# Reading an Interface Through Its Replacements: a Helical Minibinder on an IraD/Gp25-like Domain

The surface covered here combines a greasy patch with a polar, charged rim. The target is an IraD/Gp25-like domain-containing protein from Sandaracinus amylolyticus, and the sequence shown may be only one domain of it. Its helices offer Leu39, Thr40, Val43, Met50 and Val53, its strands add Leu84 and Val106, and its loops supply Asp79, Asp80, Leu82, Leu108 and Pro109.

Every structure and every binding outcome below is computed; none has been measured in a laboratory.

Target sequence: MMRRGLFDRLESGARQIGEAESIVAHLHALLNARGIVDLTDLVHTLPDGMRSVELTIKKAIESHEPRLAQVSVRHLPGDDALRLDFQVQARLAADPRRALRLRTWVRLPGRFRVD

Starting binder sequence: MSEEDKKELKQIIATGILFLAVANEKIKKAKSKKKKEKLEKQAGEIVEIAIEQLEALKEKINS

The two are predicted to dock like this:
């Protein structure tokens, strides 16, 4: 059995996880964490609603992901009412010349995805 | 009712209202009758999902 050779290849690939991938994984966790994206106050902002959602997501990211700065969130239009898509743009706090551009979306019953 | 349960209730309601408000905006901007009908059906699905979430919370509180 050649278990050692196959395992070495898998280990080598996994060890190349970059800081960007770490940030994406953390954003996935924080957007889905209980109480981090608080939508309760958005009821008061309807019908302007979507800007308030964008700002809520921005604040959640800025408050809980310190490696990102200058976070902006924009709703992306779509024809599926059961899904809300957002583009997130940010810069690395340690190197503001480096930018990250991500998509996040939530599909009812309410779990966020990031890629 | 615990503080955690109150927070969950508020989240279910806020999420439902958010998705319905966005669906309403999409319906207003839809260019075809077929697209509007699809979006209206999805608005009904949003309500059904919210009801299911509320029923699940009620069972948790009562258990």
């Amino acid at each position: 059995m050649m278990r050692r050779g196959l395992f070495d290849r898998l280990e080598s690939g996994a060890r190349q996880i970059g800081e960007a991938e770490s940030i994406v994984a953390h954003l996935h966790a924080l957007l889905n964490a209980r109480g981090i994206v608080d939508l309760t106050d958005l009821v008061h902002t309807l019908p302007d609603g979507m800007r308030s959602v964008e700002l809520t997501i921005k604040k959640a990211i800025e408050s809980h992901e310190p490696r990102l700065a200058q976070v902006s969130v924009r709703h992306l239009p779509g024809d599926d009412a059961l899904r809300l898509d957002f583009q997130v743009q940010a810069r690395l706090a340690a190197d503001p010349r480096r930018a990250l551009r991500l998509r996040t979306w939530v599909r009812l019953p309410g779990r966020f995805r990031v890629d | 009712m615990s503080e955690e349960d109150k927070k969950e209730l508020k989240q279910i309601i806020a999420t439902g209202i958010l998705f319905l408000a966005v669906a309403n905006e999409k319906i207003k901007k839809a260019k075809s009758k077929k697209k509007k009908e699809k979006l209206e059906k999805q608005a009904g699905e949003i309500v059904e999902i919210a009801i299911e979430q509320l029923e699940a919370l009620k069972e948790k509180i009562n258990s």

The binder is a 63-residue minibinder that meets the target with two helices. In the starting model, helix 1 lays Ile17, Leu18 and Phe19 on the greasy patch. Helix 2 sets Lys35 against the target's Asp79, Gln42 against Asp80, Ile46 and Ile49 against Leu108, and Gln53 against the backbone of Pro109.

Each variant is compared with the template, meaning the best design so far. A variant predicted to bind better becomes the new template; otherwise the template stays.

## Leu18Val and Phe19Tyr

Both replacements sit in the middle of helix 1. Leu18 packs against the target's Val53 and Leu84, while Phe19 covers Leu82, Arg83, Leu84, Val106 and Leu108. What happens when one side chain is trimmed and the other gains a hydroxyl?

Predicted binding strength for the Leu18Val, Phe19Tyr variant seems higher than for the template, so it becomes the new template. Val18 now rests on the target's Leu39. Tyr19 keeps most of the old packing and adds hydrogen bonds to the backbone of Val106 and Leu108. A likely reason is that tyrosine stays aromatic while gaining a polar group, though the pair was tested together.

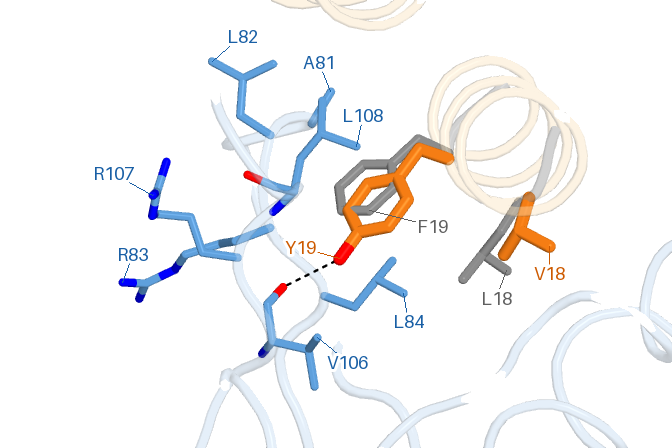
Phe19Tyr and Leu18Val beside target residues Leu82, Arg83, Leu84, Val106 and Leu108, with old side chains gray, new ones orange and the target's residues blue. The close-ups each come from a single predicted structure, whose polar contacts are dashed; only those that persist from model to model count as bonds in the text.

## Tyr19Val and Gln53Arg

Tyr19 now both packs and hydrogen-bonds, as just described. On helix 2, Gln53 makes a hydrogen bond to the backbone of the target's Pro109. This variant replaces the first with a small aliphatic residue and the second with a charged one.

Carrying Tyr19Val and Gln53Arg, the modelled complex appears far less stable than the template, which is kept. The model settles on no dependable placement, so new contacts cannot be read. Valine lacks both the ring and the hydroxyl of tyrosine, which may contribute, but the loss cannot be divided between the two positions.

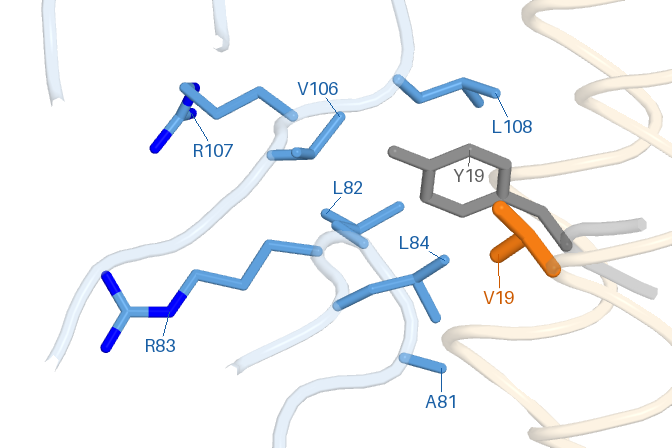
Tyr19Val beside target residues Leu82, Arg83, Leu84, Val106 and Leu108.

## Ala21Tyr and Lys26Ser

Ala21 has no steady contact with the target in the template. Lys26, near the end of helix 1, packs on the target's Gly78 and hydrogen-bonds to the backbone of Asp80.

For binding to the target, Ala21Tyr with Lys26Ser is predicted to be beneficial, and the variant becomes the template. Tyr21 packs on the target's Leu46 and hydrogen-bonds to its backbone, whereas Ser26 holds nothing steadily. The larger, aromatic Tyr21 probably supplies the gain, since the contacts at position 26 are lost, but neither replacement was tried alone.

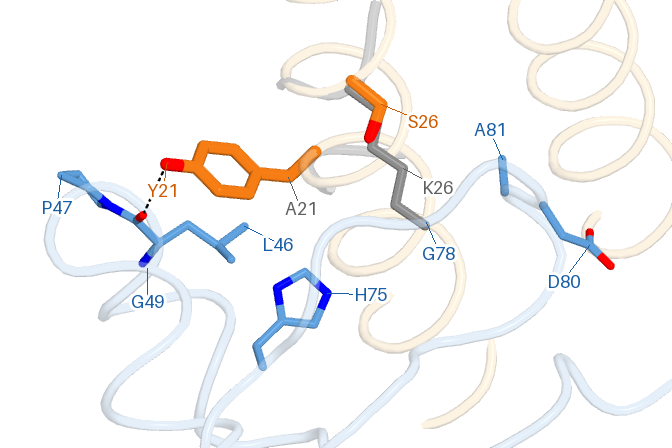
Ala21Tyr and Lys26Ser beside target residues Leu46, Gly49, Gly78 and Asp80.

## Glu52Leu

Glu52 lies on helix 2 at the edge of the interface, where it only grazes the target's Arg111. The replacement swaps an acid for a greasy side chain.

The Glu52Leu variant shows predicted binding to the target that is essentially unchanged, and the template stays. Leu52 makes the same faint contact with Arg111, while the binder's Tyr19 gains a hydrogen bond to the backbone of Arg107. With so little contact before or after, position 52 probably has little influence in this template.

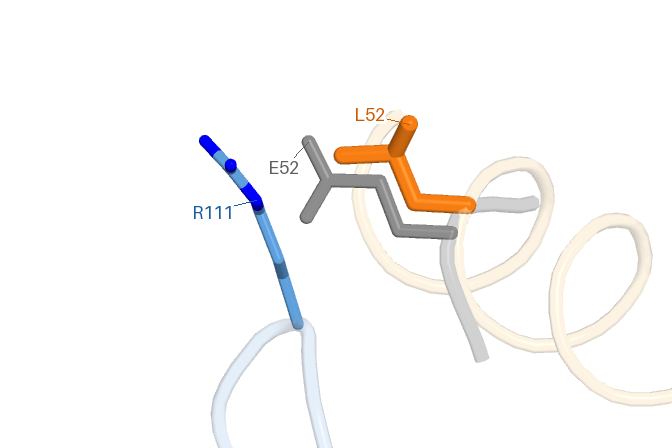
Glu52Leu beside target residue Arg111.

## Lys35Asn and Gln53Trp

Lys35, at the start of helix 2, forms a salt bridge with the target's Asp79. Gln53 again hydrogen-bonds to the backbone of Pro109. One replacement removes a charge, and the other brings in a large aromatic ring.

For Lys35Asn with Gln53Trp, the binding call is a prediction of much weaker binding than the template, which therefore remains. No reliable placement emerges, so the contacts cannot explain the drop. Asparagine is neutral and cannot keep the salt bridge, and tryptophan is far bulkier than glutamine; either could matter.

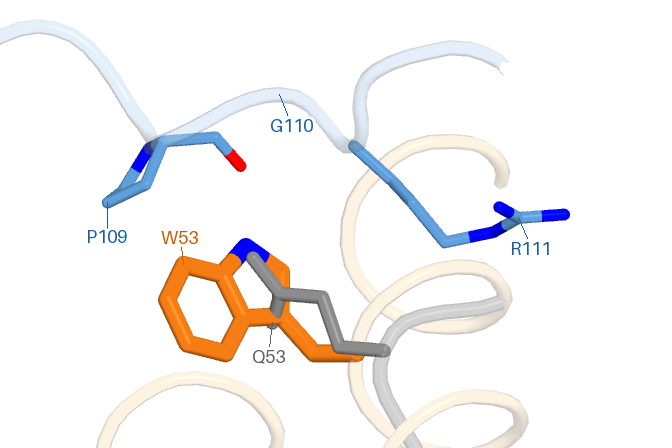
Gln53Trp, laid onto the earlier design's pose, beside target residues Pro109, Gly110 and Arg111.

## Ala23Leu and Ile46Asn

Ala23 on helix 1 makes only a faint contact with the target's Ala81. Ile46 on helix 2 is more deeply engaged, packing on Ala81, Leu82 and Leu108. The variant enlarges the first and makes the second polar.

Predicted binding strength for the Ala23Leu, Ile46Asn variant seems far lower than for the template, which is retained. The model gives no trustworthy new contacts. A plausible reason is that polar asparagine suits this greasy part of the target poorly, although the added bulk at position 23 may share the blame.

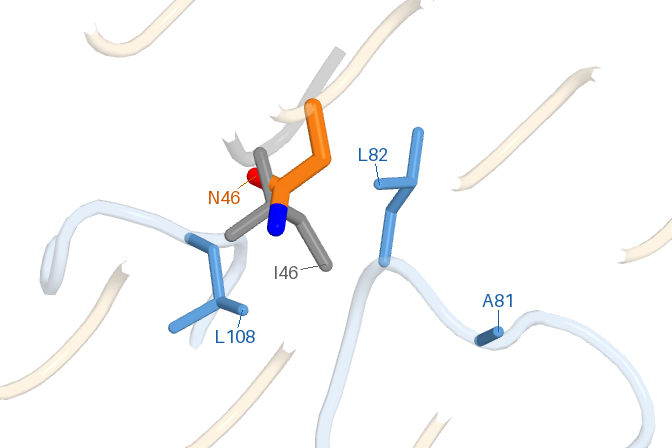
Ile46Asn beside target residues Ala81, Leu82 and Leu108.

## Val22Ser and Glu52Met

Val22 on helix 1 packs on the target's Met50 and Leu84. Glu52 still only grazes Arg111. Here a greasy residue becomes small and polar, and an acid becomes greasy.

Carrying Val22Ser and Glu52Met, the complex appears more stable than the template in the computed comparison, and it becomes the new template. Ser22 hydrogen-bonds to the target's His75, while Met52 has no steady contact. Elsewhere, the binder's Lys7 forms a salt bridge with Asp38, though Ala14, Ile17 and Val18 each lose a packing contact. The polar match between Ser22 and His75 may help, but the two replacements are not separated.

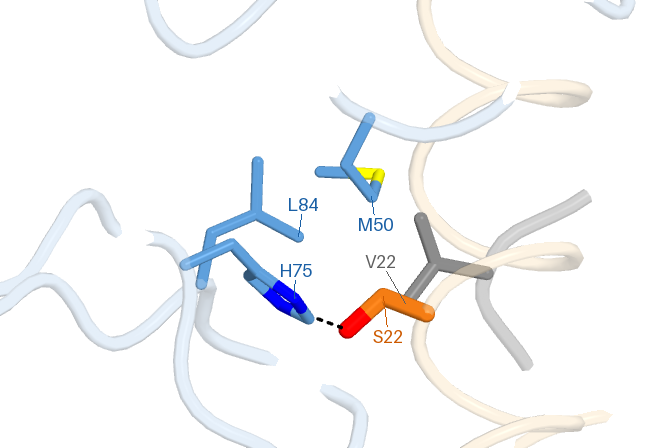
Val22Ser beside target residues Met50, His75 and Leu84.

## Ala14Lys and Gln42Lys

Ala14 on helix 1 packs against the target's Leu39. Gln42 on helix 2 is busier: it hydrogen-bonds to Asp80 and to the backbone of Ala81, and packs on Asp80, Ala81 and Leu82. Both become lysine.

For binding to the target, Ala14Lys with Gln42Lys is predicted to be strongly detrimental, so the template stands. The new side chains have no dependable placement. Lysine could in principle attract Asp80, but it also puts a charge at position 14, beside greasy Leu39, which may be costly.

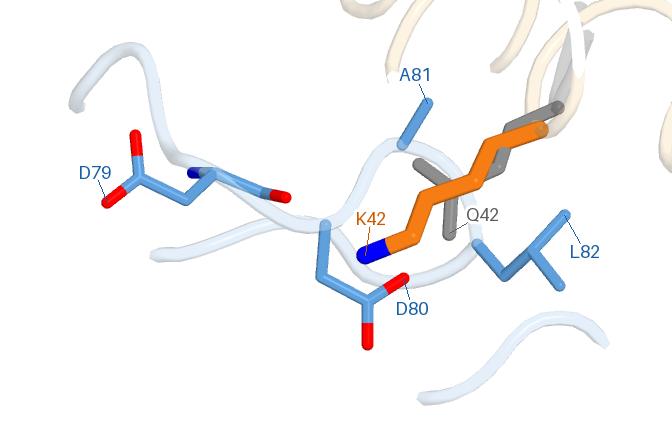
Gln42Lys, laid onto the earlier design's pose, beside target residues Asp79, Asp80, Ala81 and Leu82.

## Glu4Gln and Lys10Ala

Glu4, near the start of helix 1, has no steady contact with the target. Lys10 packs on Thr40 and Val43. The variant neutralizes the first and shortens the second.

The Glu4Gln, Lys10Ala variant shows predicted binding about equal to the template's, and the template is kept. Gln4 remains without contacts, and Ala10 still packs on Thr40. The binder's Lys7 and Gln11 lose some contacts nearby. Lys10 appears to contribute mainly through packing, part of which alanine preserves.

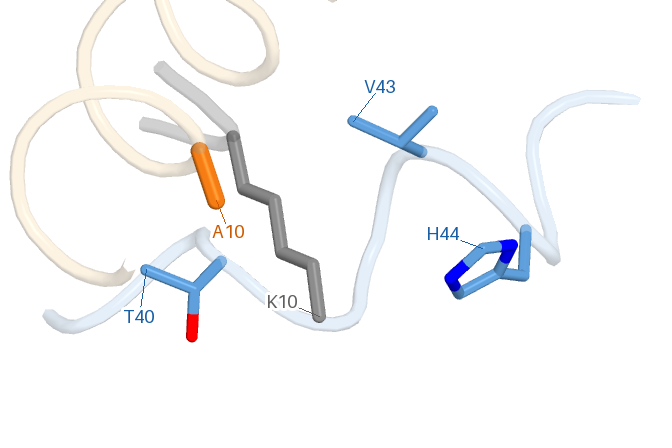
Lys10Ala beside target residues Thr40 and Val43.

## Ser22Thr and Gln53Phe

Ser22 hydrogen-bonds to the target's His75, and Gln53 to the backbone of Pro109. Threonine keeps a hydroxyl but adds bulk; phenylalanine is aromatic and cannot hydrogen-bond through its side chain.

For Ser22Thr with Gln53Phe, the binding call is again a prediction, of much weaker binding than the template, which remains in place. No new contacts can be read with confidence. Losing the polar group at position 53 is one possible cause, and the extra bulk at position 22 is another.

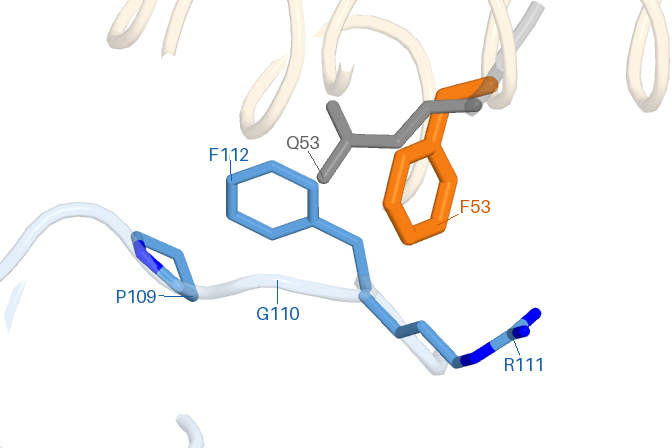
Gln53Phe, laid onto the earlier design's pose, beside target residues Pro109, Gly110, Arg111 and Phe112.

## Ala14Lys and Gln42Arg

This variant returns to the two positions at Leu39 and the Asp80 loop. Ala14 and Gln42 have the same contacts as before, but position 42 now receives arginine instead of lysine.

Predicted binding strength for the Ala14Lys, Gln42Arg variant seems far lower than for the template, which does not change. Once more, the model finds no dependable placement. A charge beside Leu39 is again a possible reason, and because Ala14Lys is present both times, the effect of a positive charge at position 42 remains unresolved.

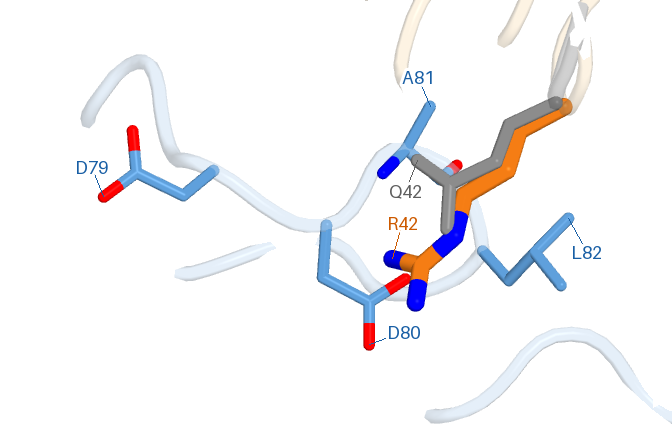
Gln42Arg, laid onto the earlier design's pose, beside target residues Asp79, Asp80, Ala81 and Leu82.

## Lys60Arg

Lys60 sits near the end of helix 2 and has no steady contact with the target. The replacement keeps the positive charge but changes the side chain that carries it.

Carrying Lys60Arg, the complex is predicted to be more stable than the template, and it becomes the new template. Arg60 forms a salt bridge with the target's Asp115 and packs on Arg113, despite the like charge there. The binder's Glu4 and Asp5 also gain salt bridges with Arg113, and Glu8 packs on Phe112, while Gln11 loses its contacts with Leu39 and Thr40. The new pairings of opposite charge are the likely reason.

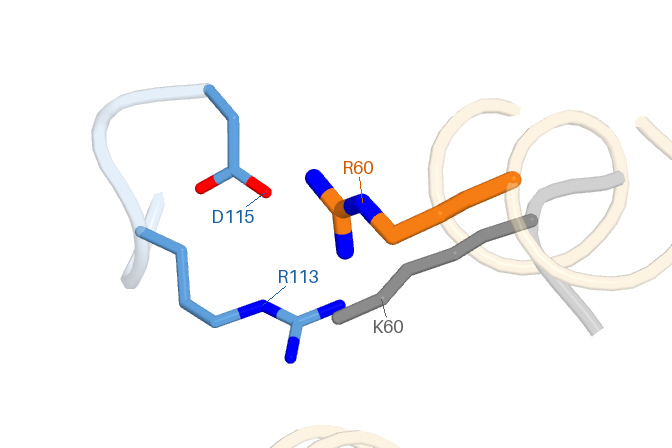
Lys60Arg beside target residues Arg113 and Asp115.

## Lys7His and Lys35Ile

Lys7 on helix 1 forms a salt bridge with the target's Asp38. Lys35 on helix 2 has both a salt bridge and packing with Asp79. Histidine and isoleucine take their places.

For binding to the target, Lys7His with Lys35Ile is predicted to be neutral, and the template stays. His7 hydrogen-bonds to Asp38 and packs on Thr40; Ile35 still packs on Asp79 without the salt bridge. The retained contacts may offset the lost charge pairs.

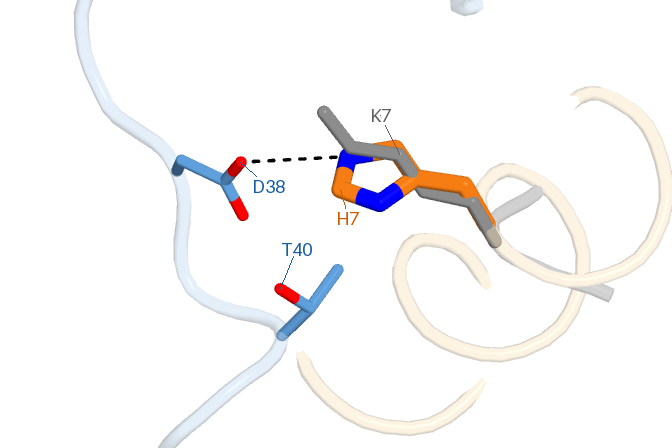
Lys7His beside target residues Asp38 and Thr40.

## Lys35Ile and Met52Glu

Lys35Ile appears again, now joined by a return to glutamate at position 52. Met52 has no steady contact with the target, while Lys35 pairs with Asp79.

The Lys35Ile, Met52Glu variant shows reduced predicted binding, a plain loss, and the template is kept. Ile35 packs on Asp79 and Glu52 grazes Arg111, but the binder's Glu4 and Asp5 lose their salt bridges with Arg113, and Glu8 its packing on Phe112. Those lost charge pairs may account for the drop; the contacts do not show what disrupts them.

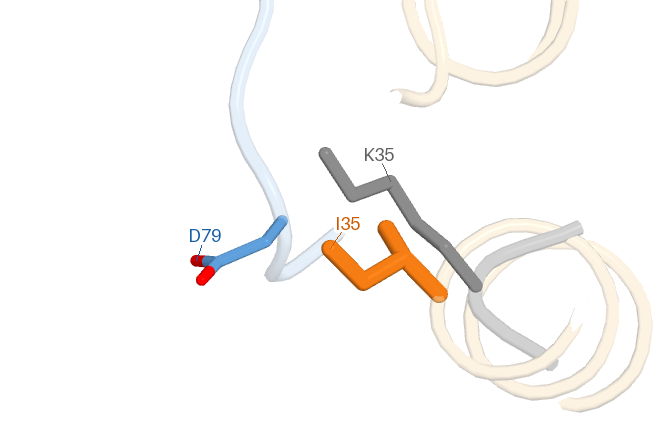
Lys35Ile beside target residue Asp79.

## Lys29Gln and Lys35Ile

Lys35Ile now comes with a change at Lys29, near the end of helix 1, which packs on the target's Pro77. Glutamine is polar but uncharged.

For Lys29Gln with Lys35Ile, the binding call is a prediction of binding level with the template, which remains. Gln29 still packs on Pro77, Ile35 still packs on Asp79, and the binder's Leu39 adds packing on Asp80. Since packing persists at both positions, neither positive charge looks essential here.

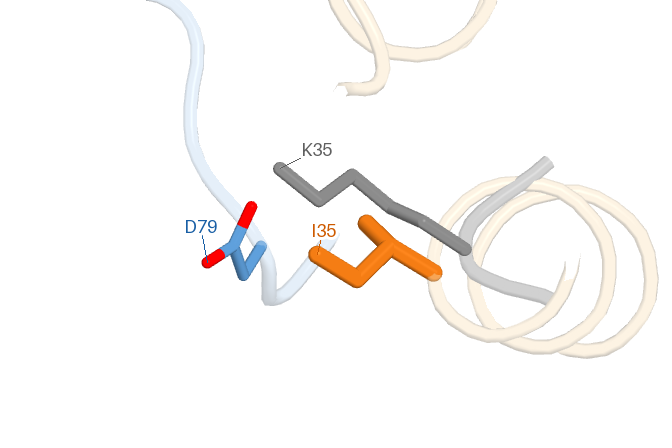
Lys35Ile, from the variant that also carries Lys29Gln, beside target residue Asp79.

## Lys35Pro and Leu39Gln

Lys35 pairs with the target's Asp79, and the binder's Leu39, also on helix 2, packs on the same residue. The variant places proline at the first position and glutamine at the second.

Predicted binding strength for the Lys35Pro, Leu39Gln variant seems far lower than for the template, which stays. The model yields no dependable contacts. Proline generally fits poorly within a helix, a likely contributor, but Leu39Gln may add to the loss.

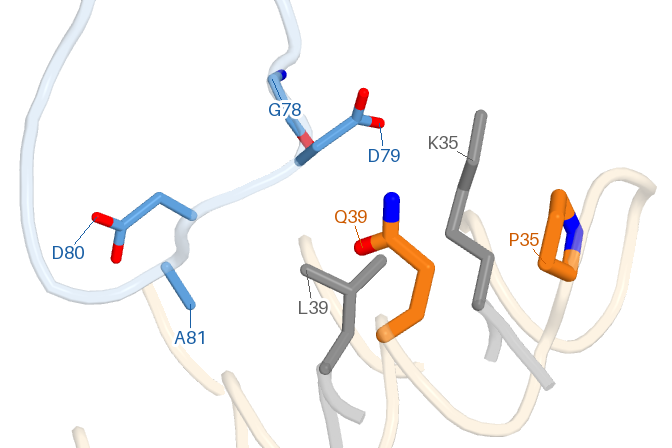
Lys35Pro and Leu39Gln, laid onto the earlier design's pose, beside target residues Gly78, Asp79, Asp80 and Ala81.

## Val18Met and Ile49Gln

Val18 on helix 1 packs on the target's Leu39, Met50, Val53 and Leu84. Ile49 on helix 2 packs on Leu108. One replacement is longer but still greasy; the other is polar.

Carrying Val18Met and Ile49Gln, the modelled complex appears far less stable than the template, which is unchanged. Met18 reaches Leu46, Met50 and Val53 but leaves Leu39 and Leu84, while Gln49 trades Leu108 for Phe112. The binder's Asp5 and Lys7 also lose their salt bridges. Polar Gln49 may suit the greasy site poorly, though the shares of the two replacements are unknown.

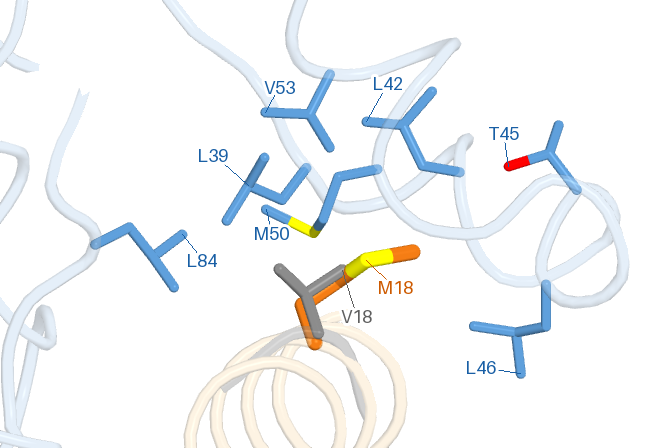
Val18Met beside target residues Leu39, Leu46, Met50, Val53 and Leu84.

## The best design

The best predicted design is the template formed by Lys60Arg. Relative to the start it carries Leu18Val, Phe19Tyr, Ala21Tyr, Val22Ser, Lys26Ser, Glu52Met and Lys60Arg, and its predicted improvement over the start is large.

Final binder sequence: MSEEDKKELKQIIATGIVYLYSANESIKKAKSKKKKEKLEKQAGEIVEIAIMQLEALKERINS

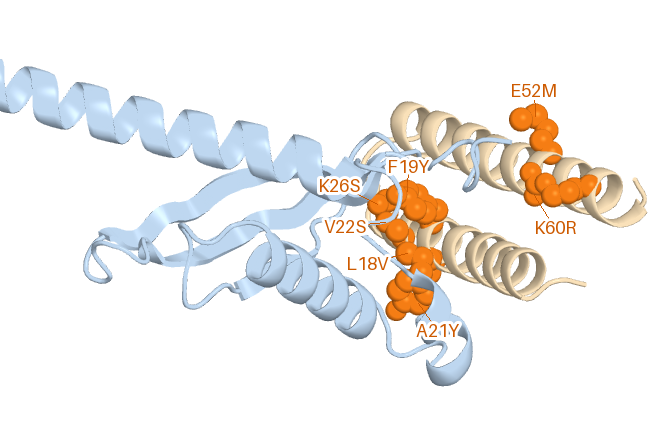
The whole final complex, with the target pale blue, the binder pale orange and the side chains that differ from the start shown as orange spheres.

## What this target wants from a binder

The predictions favor a greasy core with polar groups placed precisely within it. On helix 1, Val18 covers the target's Leu39, Met50, Val53 and Leu84, and Tyr19 combines aromatic packing with hydrogen bonds to the backbone of the strand. Tyr21 adds an aromatic contact near Gly49 and Met50, while small, polar Ser22 meets His75. On helix 2, Ile46 and Ile49 cover Leu108. Polar replacements at these two positions accompany large losses, always with a second change present.

Around the core, the predictions favor keeping Gln42 at Asp80 and Ala81, and Gln53 at the backbone of Pro109 and Gly110. Arginine, tryptophan and phenylalanine at position 53 each appear in a much weaker variant, but never alone. Ala14 is best left small and uncharged, with the same caution.

Charge helps most clearly at the rim, where Arg60 pairs with Asp115 and the binder's acidic Glu4, Asp5 and Glu8 face Arg113. Position 35 is more forgiving: isoleucine is tolerated in two pairings, so packing on Asp79 may suffice, while proline is best avoided in that helix. Position 52 depends on context, with glutamate suspect in the final template. Positions 7, 10 and 29 accept the modest changes tried, which makes them reasonable places to adjust other properties.